A minibinder for the DUF5666 domain-containing protein of Motilibacter

An arginine stands out on this site, a long, charged side chain on a strand among valines and a glycine. It belongs to the target, a DUF5666 domain-containing protein from Motilibacter, and the sequence used may be just one domain of that protein.

Target sequence: MAAAHRRSGTGRVVRWDAHGRTGAVVVDGVPAEVEVPGSAVDAPGGRALEVGELVEVVFEPSEDGPAYVAVRACPTDEGPD

Starting binder, 84 residues: NSSSSLKVVGTFKVEHKGRIYEIEILALEGKYLILRAEASNGKLVYQPLRNEKYSKNYTKKDLKKIVLKYKDKMLKYVDEANAQ

In silico complex, binder last:
């Protein structure tokens, strides 16, 4: 079941494609980059993410394509700049 | 895909359970530090360092101190990756 395989953690955006509004984050101890589709972005005002941002990520294994895909990625106000 | 500005700014060998690992310390956007290591099964493991910032003035000794601070946690993540 999807909920049973979901994990969460804090990550840092390492790649962001402004054109496609997709990217990747790295999360403590996760042995792959977590791909972030635009549909997973949950940022104030609907803005895109930026490289270097700290995000809270809910992610799950992917059956096809990347090893992990974000379900939700939300910028954190408490992260350092 | 577009690559971010990740740059390896140091590499440090550590021995762990009879194996040699290279822990890389990377600067993202010249500012944020991330540790990366390859587990013995080839998986790349990351640890973004939220409380550390990179400076171009850092020496190899400065970077080593940061890597050593997080080494045990990084190697724990490597062990977890190897167990998969």

All structures and binding effects here were computed, and only experiments could confirm them.

At the start, the binder's Leu28 and Tyr32 lay against that arginine, Arg12. The binder's fourth strand ran along the target's Val26 and the loop from Asp28 to Glu33, with a backbone hydrogen bond joining binder Tyr46 to target Gly29. Each step was made on the working design, the best so far, and compared with it.

The first step put phenylalanine in place of Leu44, on the fourth strand, and was expected to make little difference. Both side chains only grazed the target's Val30, Pro31 and Ala32, so the ring found no new surface to cover. Leucine stayed.

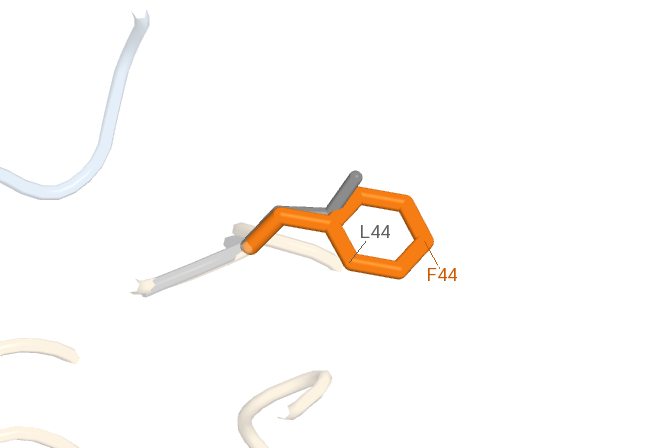
Phenylalanine in place of Leu44, with the old side chain gray, the new one orange, and no target residue near enough to appear in blue. The close-ups each come from a single predicted structure, whose polar contacts are dashed; a bond that most other predictions lack is treated as absent in the text.

Alanine in place of Lys31, on the binder's third strand, was expected to hurt binding and was dropped. Neither residue held a steady contact with the target, so the contacts left the loss unexplained.

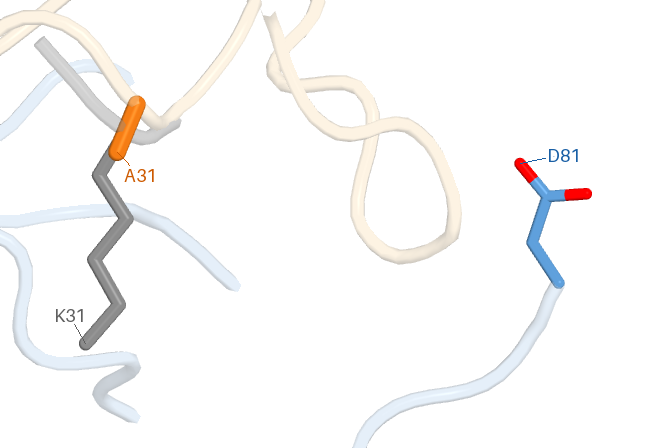
Alanine in place of Lys31, shown with the target's Asp81.

With aspartate in place of Asn1, predicted binding stayed about level. The tip of the chain had no lasting hold on the target in either form, and asparagine remained.

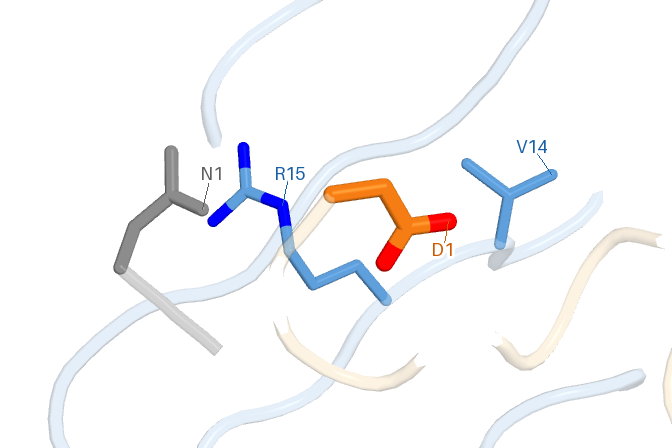
Aspartate in place of Asn1, with the old binder laid onto the new pose and the target's Val14 and Arg15 drawn.

Next came isoleucine in place of Pro48, on the fourth strand, which was expected to help. Proline had rested on the target's Val26 and Asp28. Isoleucine kept Val26, reached Gly11 and Arg12, and made a backbone hydrogen bond to Asp28. Its branched side chain and its backbone NH, which proline lacks, probably both suited this strand. Although binder Ile34 left Val26 and binder Tyr46 left Glu33, this became the working design.

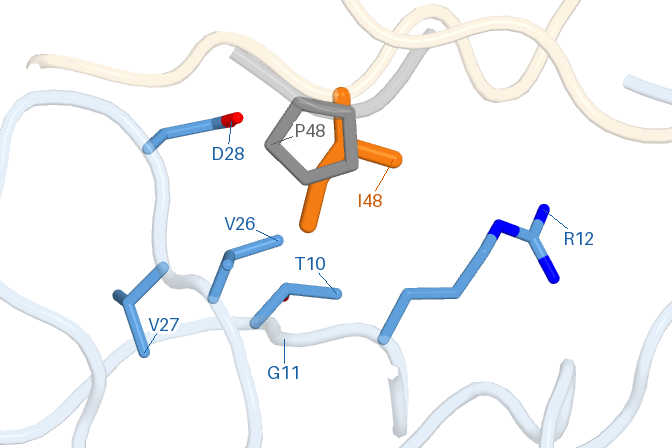
Isoleucine in place of Pro48, beside the target's Gly11, Arg12, Val26 and Asp28.

Aspartate in place of Glu29, in a binder loop, was also expected to help and was carried forward. Both acids leaned on the target's Val51, while binder Ile48 now packed against Asp28 too. The shorter side chain may have let the binder settle differently, though the local contacts showed no clear cause.

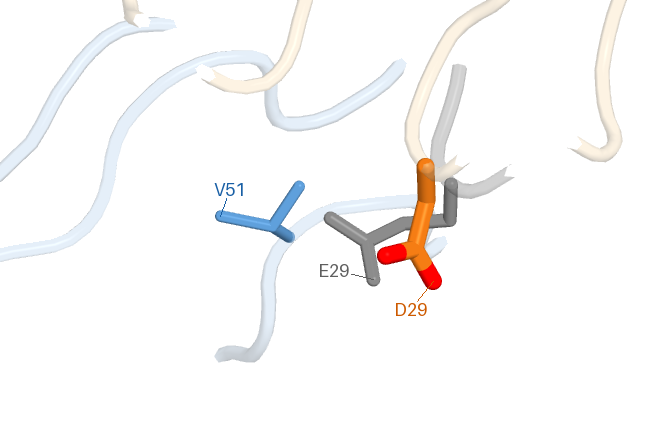
Aspartate in place of Glu29, next to the target's Val51.

Leucine in place of Gln84, at the binder's C-terminus, left the prediction much as it was. Leucine settled on the target's Pro31, which glutamine had only brushed, but that nonpolar contact apparently added little. It was not kept.

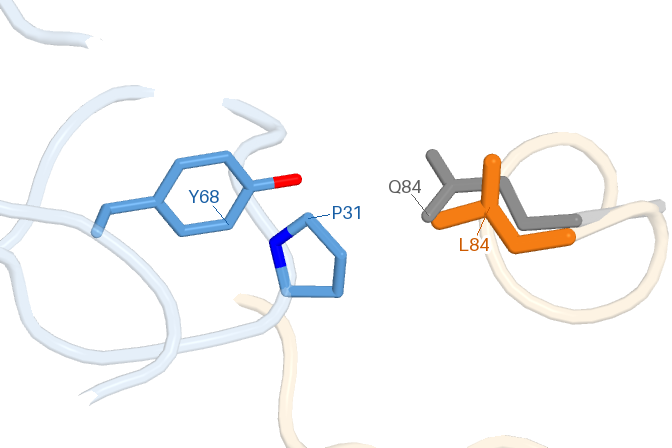
Leucine in place of Gln84, with the target's Pro31 and Tyr68.

Asparagine in place of Ser5, in the N-terminal loop, was expected to help. Serine had scarcely reached the target's Val14 and Val51, whereas asparagine hydrogen-bonded to the backbone of Val14 and packed against Val51. The longer amide seemed to span a gap that the hydroxyl could not, and it joined the working design.

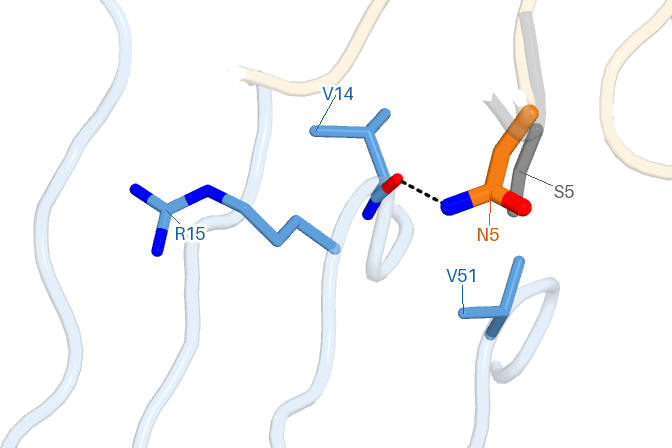
Asparagine in place of Ser5, near the target's Val14, Arg15 and Val51.

One step combined tyrosine in place of Leu44, asparagine in place of Gln47 and glycine in place of Ile48, and was expected to hurt badly. Binder positions 44 and 47 remained marginal to the interface. Glycine made backbone hydrogen bonds to the target's Arg12 and Asp28 but gave up isoleucine's packing on Gly11, Arg12 and Asp28. That loss was a plausible cause, though the step could not separate the changes. All were discarded.

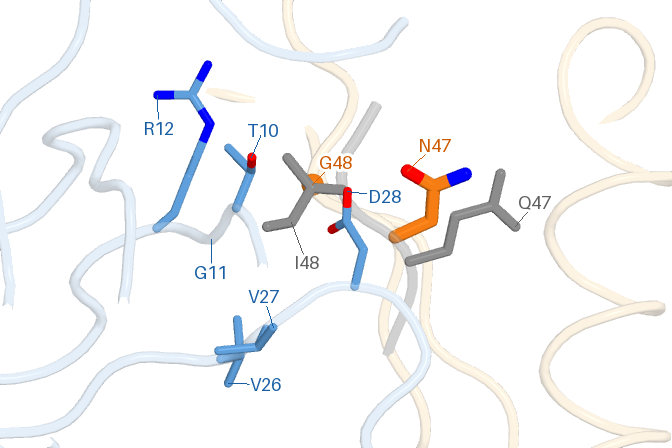
Glycine in place of Ile48 and asparagine in place of Gln47, with the target's Gly11, Arg12, Val26 and Asp28.

Proline in place of Lys13, valine in place of Ile25 and phenylalanine in place of Leu44 were together expected to hurt, and were set aside. Binder positions 13 and 25 had no stable target contact, and 44 still only skimmed the target. Binder Leu28 traded Gly52 for Val51, which binder Asp29 let go. Proline may have disturbed the first strand, but its effect was not isolated.

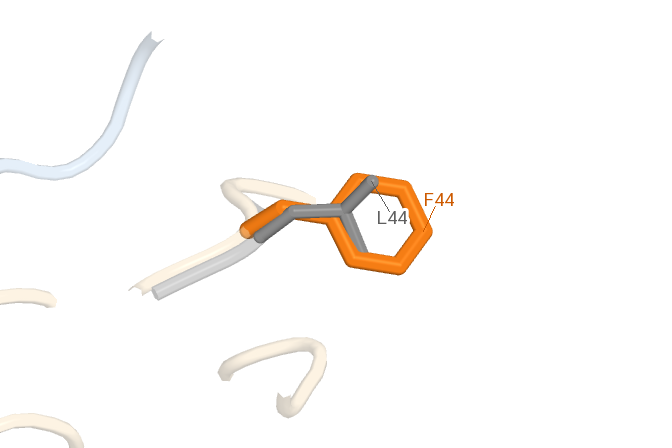
Phenylalanine in place of Leu44, with no target residue close enough to draw.

A large loss was predicted for tyrosine in place of Asp29, threonine in place of Arg50 and asparagine in place of Tyr77. Tyr29 still met the target's Val51. The short threonine, however, hardly reached Leu54, where arginine had packed, and Asn77 on the binder's helix kept Gly29 but lost Asp28. Shrinking these long side chains may have outweighed a new salt bridge from binder Lys73 to Asp28. No single change could be blamed, and none was kept.

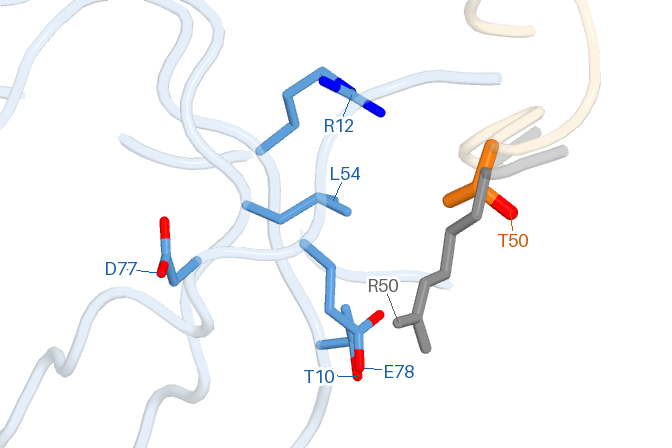
Threonine in place of Arg50, with the target's Thr10, Arg12, Leu54 and Glu78.

Lysine in place of Glu38 was expected neither to help nor to hurt. This third-strand position made no steady target contact with either charge, and the working design stood.

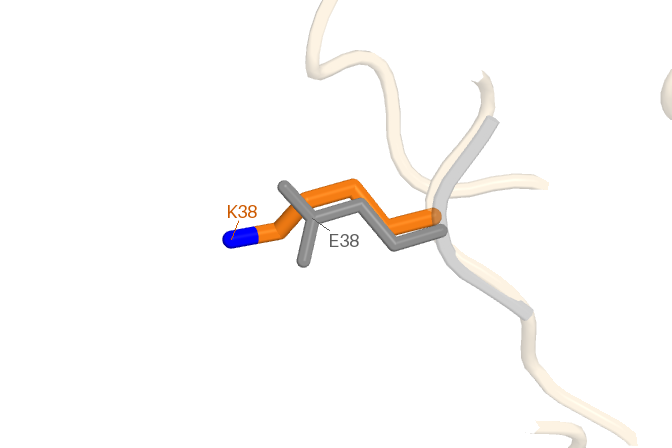
Lysine in place of Glu38, with no target residue within drawing range.

Methionine in place of Gln47 was expected to hurt and went no further. Each side chain made only glancing contact with the target's Asp28. Elsewhere, binder Val45 came off Pro31 and binder Leu28 moved from Gly52 to Val51, hinting at an indirect effect on how the binder sat.

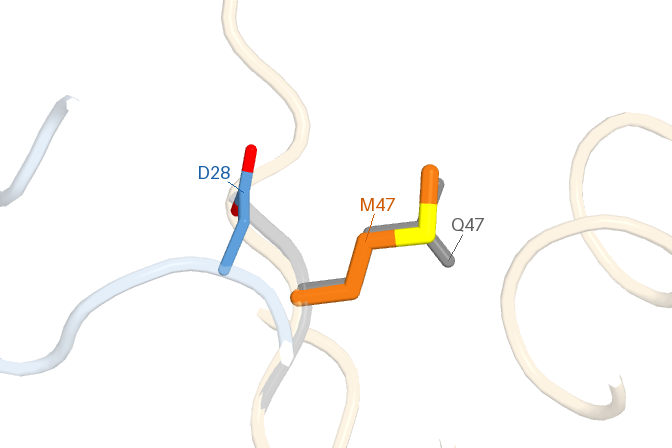
Methionine in place of Gln47, beside the target's Asp28.

Putting leucine in place of Tyr46 was expected to hurt a great deal. Leucine preserved both the packing on the target's Val26 and the backbone bond to Gly29, and binder Lys73 and Tyr77 even gained polar links to Asp28, but binder Val45 lost Pro31. These shifts did not explain so large a drop. Perhaps the broad ring covered this surface more fully. Tyrosine stayed.

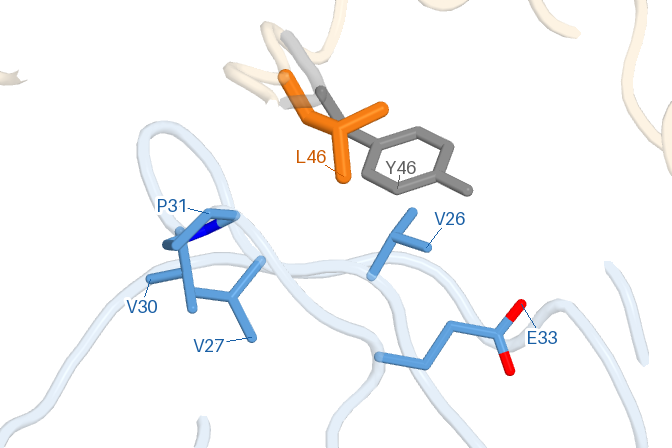
Leucine in place of Tyr46, with the target's Val26, Val30, Pro31 and Glu33.

Isoleucine in place of Lys43, also on the fourth strand, lowered predicted binding and was not adopted. Both residues packed on the target's Pro31, and binder Leu44 gained a backbone hydrogen bond with Ala32. The contacts offered no reason for the decline, although lysine's charge may have mattered near so acidic a loop.

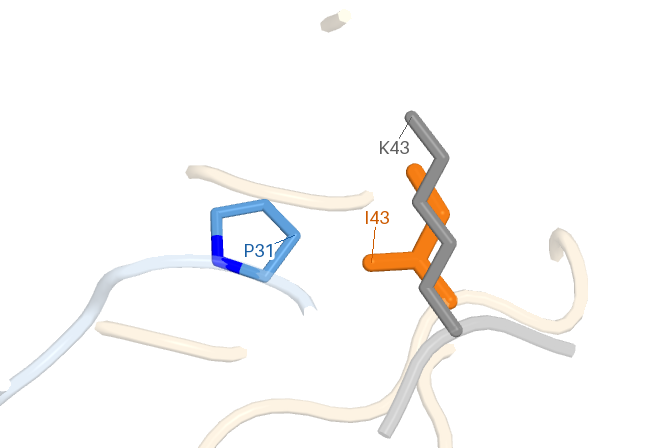
Isoleucine in place of Lys43, against the target's Pro31.

Another step placed lysine in place of each of Glu38, Arg50 and Glu52, a combination expected to help. Lys50 kept arginine's contact with the target's Leu54, while Lys38 and Lys52 had no steady partner. Binder Asn51 gained packing and a backbone hydrogen bond with Glu78, and binder Ile34 reached Arg12. A more positive loop plausibly suited the target's acidic tail. Lys38 alone had been neutral, which pointed toward positions 50 and 52 without distinguishing them. All three entered the working design.

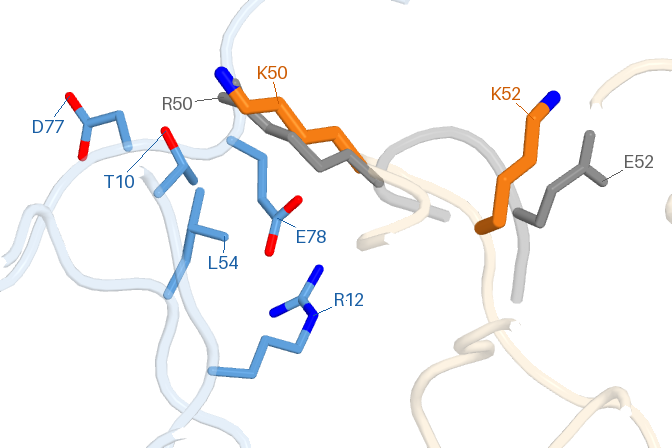
Lysine in place of Arg50 and Glu52, with the target's Arg12, Leu54, Asp77 and Glu78.

Alanine in place of Ile48 was expected to hurt severely. Isoleucine's packing on the target's Gly11, Arg12 and Asp28 and its backbone bond disappeared, leaving faint contact with Asp28 and Gly29. The binder shifted, and its Ile34 lost Arg12 while its Lys43 lost Pro31. Since alanine also has a backbone NH, side-chain bulk appeared necessary here, consistent with the earlier glycine result. Isoleucine was retained.

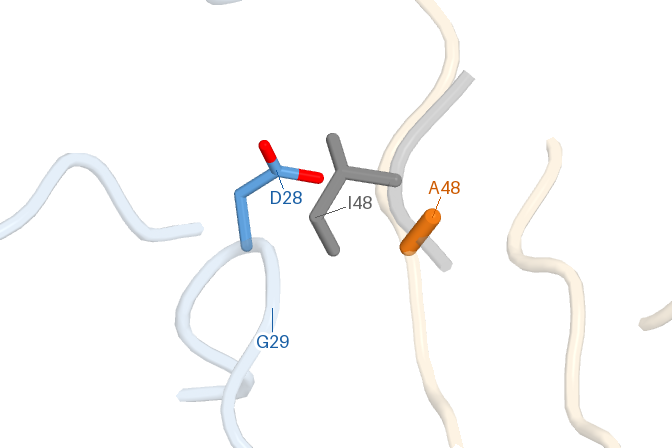
Alanine in place of Ile48, with the old binder laid onto the new pose and the target's Asp28 and Gly29 drawn.

Aspartate in place of Asn1, tried on this newer background, again made no appreciable difference to the prediction. It came just within reach of the target's Arg15 without forming a salt bridge, and was left out.

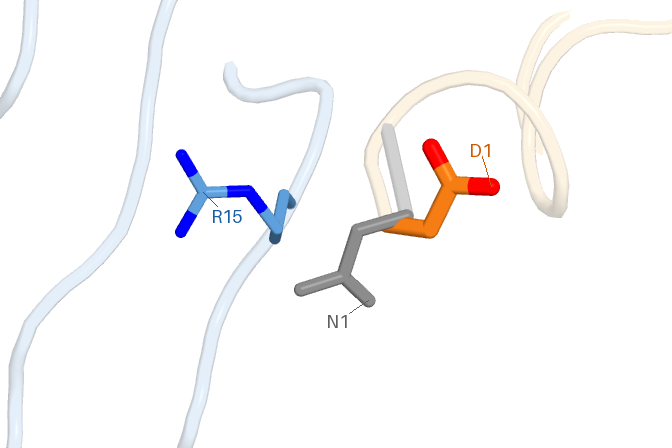
Aspartate in place of Asn1, near the target's Arg15.

The best design overall therefore carried Asn5, Asp29, Lys38, Ile48, Lys50 and Lys52. It was predicted to bind far better than the starting design, with a confidently modelled interface.

Final binder: NSSSNLKVVGTFKVEHKGRIYEIEILALDGKYLILRAKASNGKLVYQILKNKKYSKNYTKKDLKKIVLKYKDKMLKYVDEANAQ

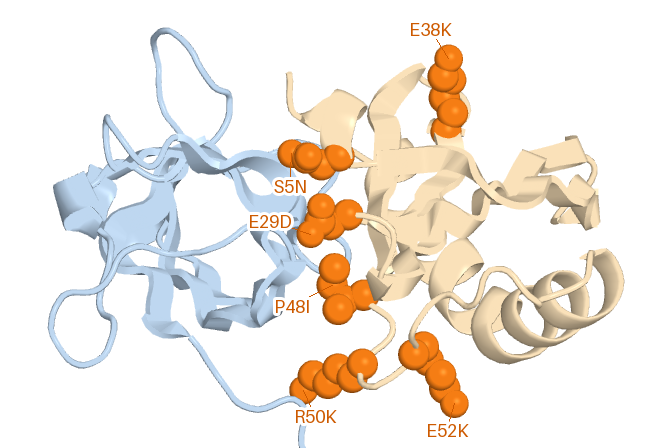
The final complex, with the target pale blue, the binder pale orange and side chains that differ from the start as orange spheres.

For this target, the predictions favor a binder strand laid along Val26 and the Asp28 to Pro31 loop, held by backbone hydrogen bonds and substantial side chains. On that strand they favor a bulky, branched residue such as isoleucine at 48, reaching the target's Gly11 and Arg12, and tyrosine at 46, over Val26. Binder Leu28, Tyr32 and Ile34 complete the cover of Arg12, and binder Lys73 and Tyr77 meet Asp28, though none of these was tested alone.

Around that core, the predictions favor asparagine at binder position 5 for the backbone of the target's Val14, aspartate at 29 beside Val51, and a lysine-bearing loop at 50 to 52 near Leu54 and the acidic tail. They argue against proline or very small residues at 48, leucine at 46, and nonpolar replacements for Lys31, Lys43 or Gln47. The single changes tried at positions 1, 38, 44 and 84 offered no predicted gain.